# Designing a minibinder against phosphoglycolate phosphatase

The target is phosphoglycolate phosphatase from Pseudoalteromonas luteoviolacea.

Target sequence: MTKAILFDLDGTLLDTSDDLGAALNHVLKEHGLPTLSKSEYSPAISDGVKALLEVGFKEKLKNYDLTTLRQQVLDYYESNIAIHSHCFTGIDKLLQHLHQNGVAVGIVTNKPEFLTFPLLKHIDTLKNIEVVVCGDTLEVAKPHPDPLLFAAEKLGVPASKASYVGDAERDIAAAKAAKMRSIAALWGFIPSLEEAQSWQADLNLNHPTDIISHI

Starting binder, 66 residues: MNVDTPAQRRYLAAFKSLMARRIAKGRLEELGITLEEFKALTPEEKADFLEDNGLVDDFFDFLFAR

Folding the sequences together gives this model.
Amino acid sequence: MTKAILFDLDGTLLDTSDDLGAALNHVLKEHGLPTLSKSEYSPAISDGVKALLEVGFKEKLKNYDLTTLRQQVLDYYESNIAIHSHCFTGIDKLLQHLHQNGVAVGIVTNKPEFLTFPLLKHIDTLKNIEVVVCGDTLEVAKPHPDPLLFAAEKLGVPASKASYVGDAERDIAAAKAAKMRSIAALWGFIPSLEEAQSWQADLNLNHPTDIISHI
Amino acid sequence: MNVDTPAQRRYLAAFKSLMARRIAKGRLEELGITLEEFKALTPEEKADFLEDNGLVDDFFDFLFAR
Repeated sequence: MTKAILFDLDGTLLDTSDDLGAALNHVLKEHGLPTLSKSEYSPAISDGVKALLEVGFKEKLKNYDLTTLRQQVLDYYESNIAIHSHCFTGIDKLLQHLHQNGVAVGIVTNKPEFLTFPLLKHIDTLKNIEVVVCGDTLEVAKPHPDPLLFAAEKLGVPASKASYVGDAERDIAAAKAAKMRSIAALWGFIPSLEEAQSWQADLNLNHPTDIISHI
Repeated sequence: MNVDTPAQRRYLAAFKSLMARRIAKGRLEELGITLEEFKALTPEEKADFLEDNGLVDDFFDFLFAR
């Protein structure tokens, strides 16, 4: 019987892609360049900000200092942290079900504290989650198991009775190393279905509410 | 230096995480600088140290990590 579920944040609980896209488009505009549509920037979300800048600036990227551009994206993103960000469909129903059934919930993300906590303040569905482990909360981050083990300890639940849900290879690796059930969030920012399947998670789920039948 | 600026908060967060990560800690020791010595650097000196030692990508990978 599952006693706790730990979740990744970006790409699992929250769709944060359009705030990152807005930050990229702001920087493009500041440099007099055309902005990108959602379909143009979305494929690069899983590959990080350098990849987003490459897609946006293309061959012109060589004309700029990459450190300056990354700083500009970060400045805008931090100042506009939760304009478009929202829970994936079904997360609110899932969290209500977990609460009603006494299943503890925590967040384990590699996102830094200074971005994570302001983001969470804007998301009413997530505001009551008290155990939050960020990328800089401990000396190590995912795929190391310690962030997951730390969160489970704070919830008072043994790893063998916890599950971890995430949308990246590092999430599945961390869960396996922590000896927790591993759940791949196929609704998130996965690189491809084939790659996500290669992570060999214990469960590959297409919708957040599918978790309910496995607890 | 004004520790309340957005730039200072980002440097402090990245410094905390980079110093807490095993790989970054080992990199400092390989480069002959102690954790205490690195902590004593100004934000500009920390940024220069990261650039001079090929750690800028690690720094931004942390800041944009998810």

The target's site includes a helical face bearing V49, R70, L74 and F114, and loops bearing D10, N110, P112, D136 and D167. All structures and outcomes here are computed predictions, not measurements. Each trial makes one or more swaps in the binder and is compared with the working design, the best so far.

## Trial 1

Problem: The binder's last residue, R66, forms a salt bridge with target D167, hydrogen-bonds to the backbones of D10 and N110, and lies against F189, near the like charge of R170. What does R66->Y do?

Solution: The swap is expected to reduce affinity and is dropped. Y66 cannot be placed reliably, so its contacts are uncertain, but losing a positive charge beside two aspartates is a plausible cause.

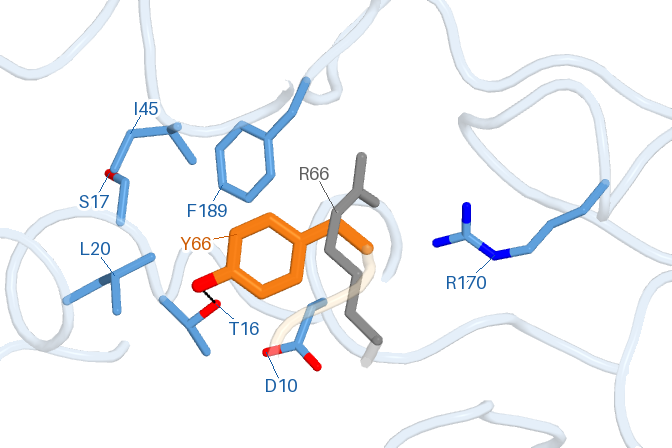
R66->Y near target D10, R170 and F189, with the old side chain gray, the new one orange and target residues blue. Only one of the repeated predictions is pictured each time, with dashes for its possible hydrogen bonds; only those that persist from model to model count as bonds in the text.

## Trial 2

Problem: In binder helix 1, Y11 and S17 have no lasting target contact, and R21 only grazes target E139. What follows from Y11->H, S17->R and R21->K?

Solution: The modelled interface improves greatly, and this becomes the working design. H11 hydrogen-bonds to target Q71 and E78 while resting on L74 and F114. K21 hydrogen-bonds to the target backbone at D136 and T137, and binder L18 and R22 also engage that loop. R17 finds no steady partner. Helix 1 seems to gain two footholds, though no swap can be credited alone.

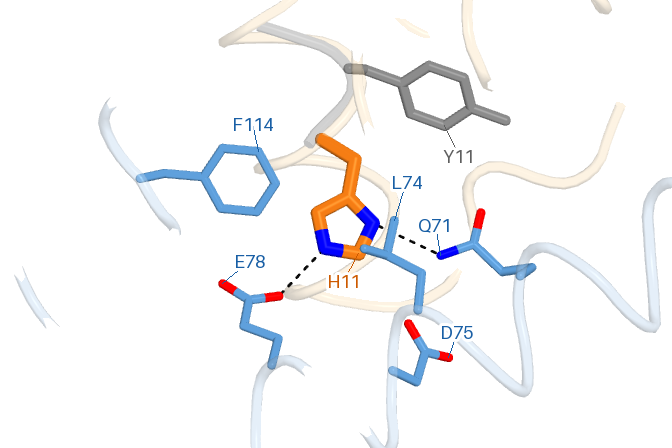
Y11->H with target Q71, L74, E78 and F114.

## Trial 3

Problem: Binder A20, in helix 1, has no stable contact with the target. Does A20->E matter?

Solution: It is predicted to boost binding and is kept. E20 makes no stable contact either, so the contacts do not explain the gain.

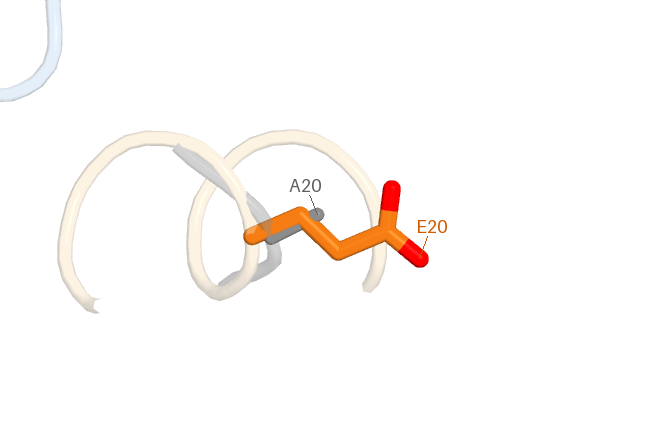
A20->E, with no target residue near enough to draw.

## Trial 4

Problem: Neither N2, in the binder's opening loop, nor K46, in helix 3, touches the target consistently. How do N2->Q and K46->T fare?

Solution: Together they are expected to enhance affinity, and both join the working design. Neither new residue engages the target, leaving the cause unclear.

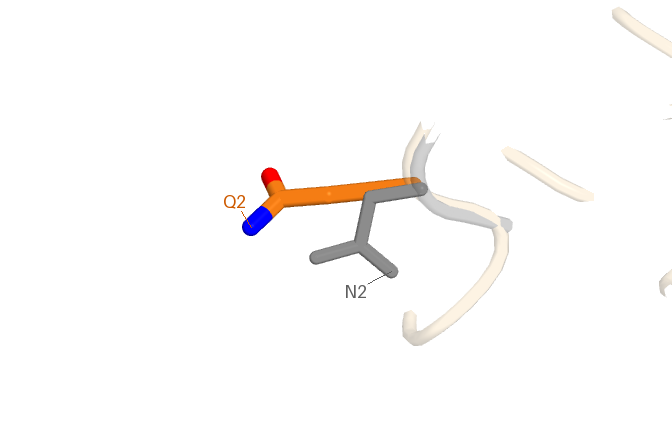
N2->Q, with no target residue within drawing range.

## Trial 5

Problem: Binder loop residue R27 leans on target E139 and forms a salt bridge with it. What comes of R27->K?

Solution: Predicted binding holds steady, and R27 stays. Lysine keeps the salt bridge without the packing, which suggests that packing adds little.

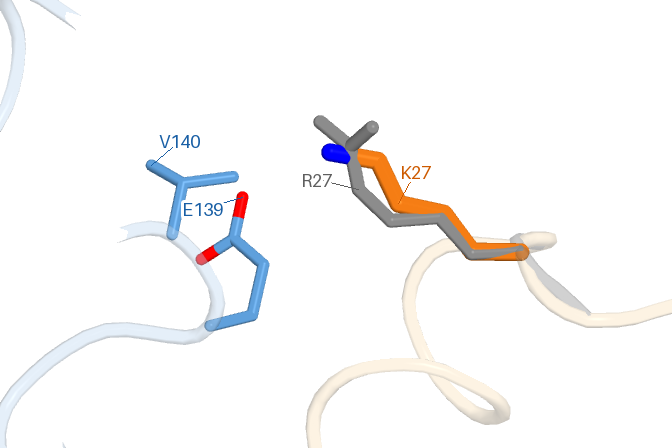
R27->K beside target E139 and V140.

## Trial 6

Problem: Binder R10, in helix 1, now pairs with target E78. In helix 4, F62 lies against target P112 and D136, and F64 against V49, R70, V73 and L74. What do R10->L, F62->S and F64->H do?

Solution: The modelled interface deteriorates sharply, and the swaps are discarded. All three new residues merely brush the target, and binder R66 loses its hydrogen bond to D10. Giving up a salt bridge and two well-seated hydrophobic rings probably explains the drop, in unknown shares.

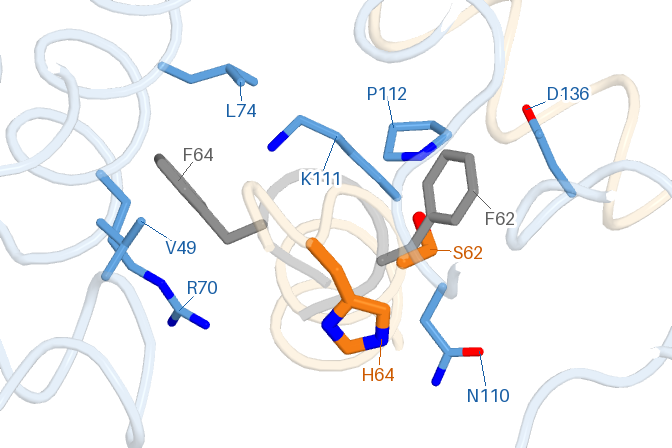
F64->H and F62->S with target V49, R70, L74, P112 and D136.

## Trial 7

Problem: Binder F62 covers target P112 and D136, while A65, in the terminal loop, touches N110. What is the effect of F62->N with A65->Y?

Solution: The pair is predicted to diminish binding greatly and is rejected. Y65 still touches target N110 and adds a hydrogen bond to R170, but N62 hardly reaches the surface, and binder R66 loses both backbone hydrogen bonds. The missing ring, a bulky tyrosine disturbing the tail, or both could be responsible.

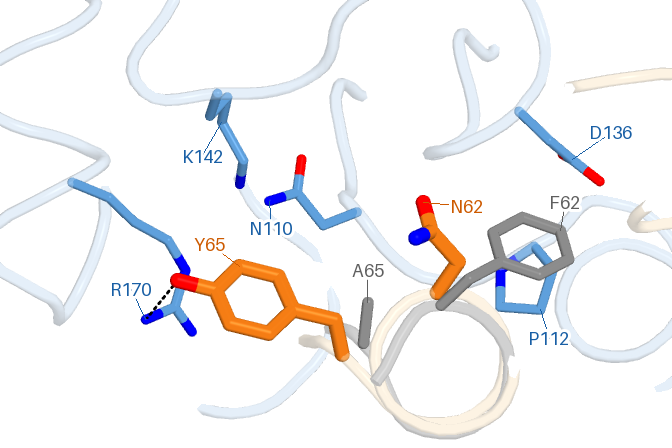
A65->Y and F62->N with target N110, P112, D136 and R170.

## Trial 8

Problem: R22, in binder helix 1, rests on target E139 and hydrogen-bonds to its backbone. How does R22->Q compare?

Solution: Expected affinity is about the same, so R22 remains. Glutamine preserves both interactions, suggesting they need no charge, although binder R27 loses contact with E139.

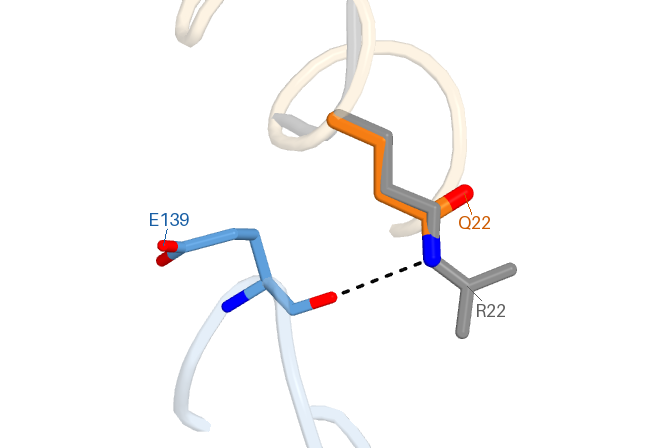
R22->Q next to target E139.

## Trial 9

Problem: The binder's first residue, M1, grazes target T67. What happens with M1->H?

Solution: The modelled interface is essentially unchanged, and the swap is left out. H1 has no steady contact, and there was probably little to lose.

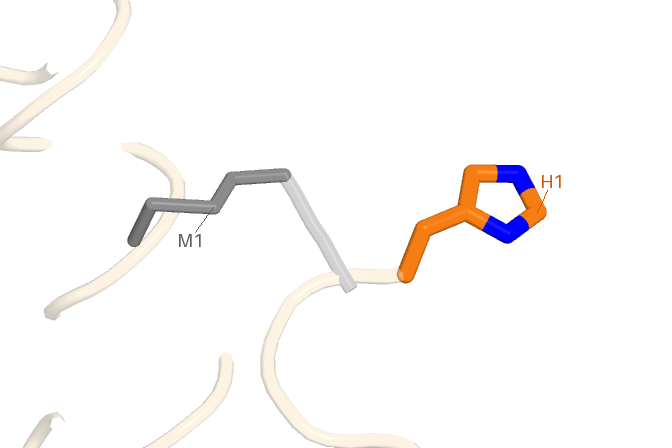
M1->H, with the old binder laid onto the new pose and no target residue close enough to draw.

## Trial 10

Problem: Binder K21 hydrogen-bonds to the backbone of target D136 and T137 and touches E139. F60, in helix 4, spans target T67, R70 and Q71. Where do K21->E and F60->L lead?

Solution: They are expected to reduce affinity and are not kept. E21 forfeits the hydrogen bonds and puts a negative charge beside target E139. L60 no longer reaches target Q71, which binder Q8 and H11 also release. Repulsion and lost contacts may both contribute, despite new salt bridges from binder K25 and D61.

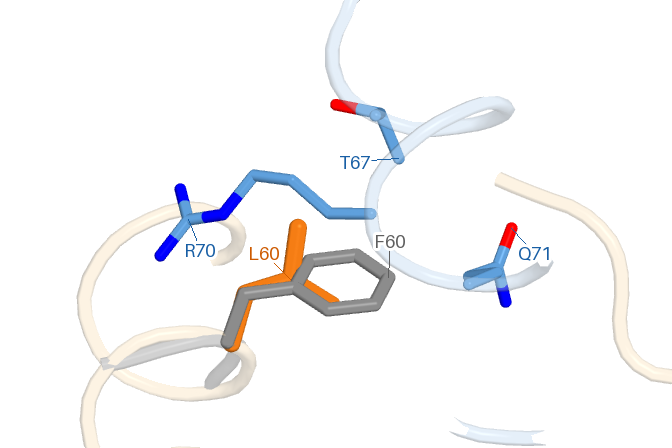
F60->L with target T67, R70 and Q71.

## Trial 11

Problem: Binder K21 holds the target backbone at D136 and T137, R27 pairs with E139, and F62 sits on P112 and D136. What results from K21->R, R27->D and F62->K?

Solution: Binding is predicted to diminish steeply, so the working design stands. R21 keeps only the bond to target D136, D27 and binder R22 let go of E139, and K62 scarcely touches anything. Every replacement of F62 so far accompanies a large loss, which implicates its ring, though it is never swapped alone.

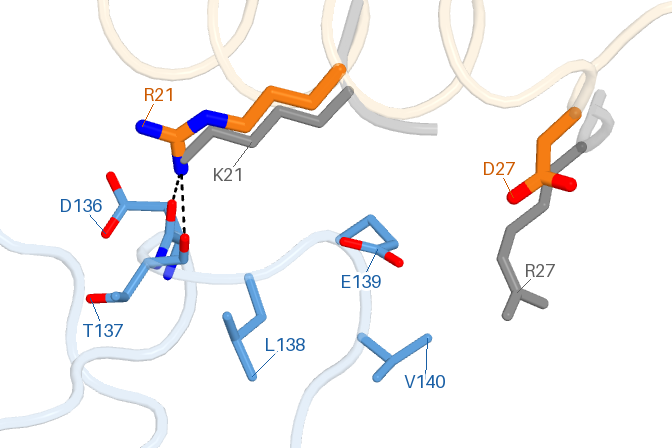
K21->R and R27->D with target D136, T137 and E139.

## Trial 12

Problem: K25, in binder helix 1, lies against target E139. What does K25->R change?

Solution: Predicted affinity barely moves, and K25 is retained. Arginine adds a salt bridge to E139, perhaps of little value with several positive binder residues already nearby.

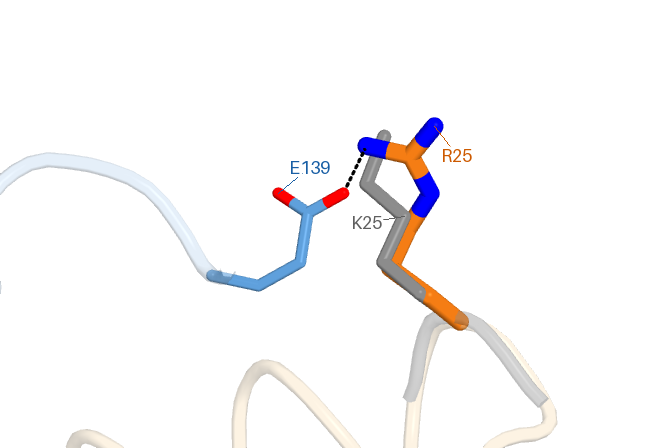
K25->R beside target E139.

## Trial 13

Problem: Binder F60 lies across target T67, R70 and Q71. How does F60->Y perform?

Solution: The modelled interface neither improves nor deteriorates appreciably, so F60 stays. Tyrosine keeps the packing and hydrogen-bonds to target Q71, a bond that may only replace one with water.

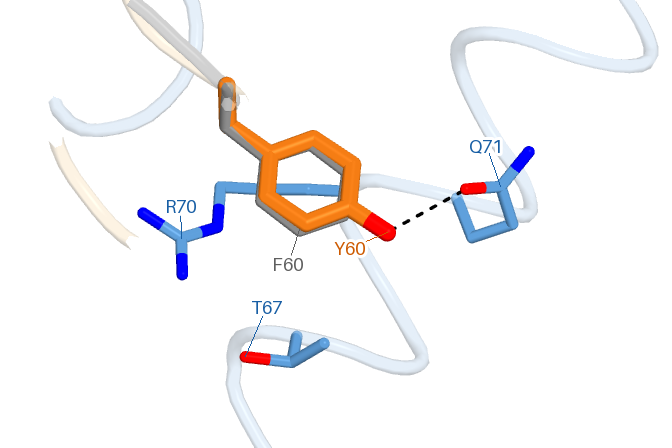
F60->Y with target T67, R70 and Q71.

## Trial 14

Problem: Binder R27 pairs with target E139, and L63, in helix 4, nestles against L74 and F114. What about R27->N with L63->I?

Solution: Expected affinity stays level, and neither swap is adopted. I63 covers the same hydrophobic patch, while N27 loses target E139 and binder H11 loses its bond to Q71. The salt bridge appears dispensable, unless other changes offset it.

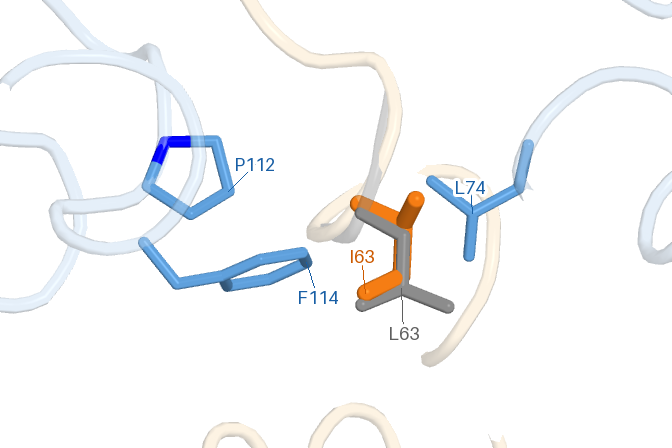
L63->I with target L74, P112 and F114.

## Trial 15

Problem: Binder F64 sits among target V49, R70, V73 and L74. What does F64->Y bring?

Solution: Little change in binding is predicted, and F64 remains. The ring still meets target V49, V73 and L74, and Y64 hydrogen-bonds to the backbone of R70 and L74, which may offset the cost of burying a hydroxyl.

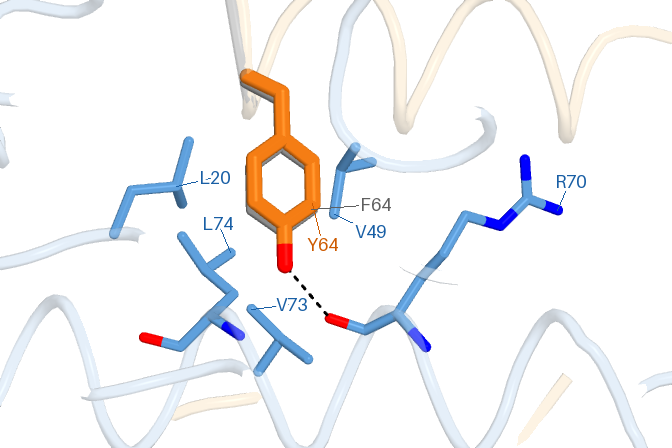
F64->Y with target V49, R70, V73 and L74.

## The final design

The best design comes from trial 4 and carries N2->Q, Y11->H, S17->R, A20->E, R21->K and K46->T. Its interface is modelled with confidence, and it is expected to enhance affinity greatly over the start.

Final sequence: MQVDTPAQRRHLAAFKRLMEKRIAKGRLEELGITLEEFKALTPEETADFLEDNGLVDDFFDFLFAR

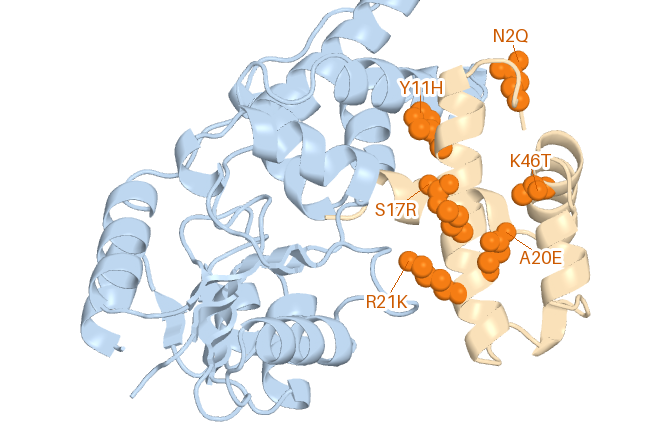
The final complex, with the target pale blue, the binder pale orange and side chains that differ from the start as orange spheres.

## What this target wants

The predictions favor large hydrophobic side chains on binder helix 4: F or Y at 60 and 64 and L or I at 63 against the target's helical face, and F62 over target P112. They also favor binder R66 reaching the target's acidic D10 and D167.

On helix 1, the favored set has H11 bonding to target Q71 and E78, R10 pairing with E78, and K21 holding the backbone of D136 and T137. Evidence for these comes from combined swaps. Binder positions 22, 25 and 27 are more forgiving, and extra polar bonds at 25, 60 and 64 bring no predicted gain. Q2, E20 and T46 accompany gains that contacts do not explain.

The predictions disfavor tyrosine at binder position 66, and combinations that put a polar or charged residue at 62, histidine at 64, or acidic side chains near target E139.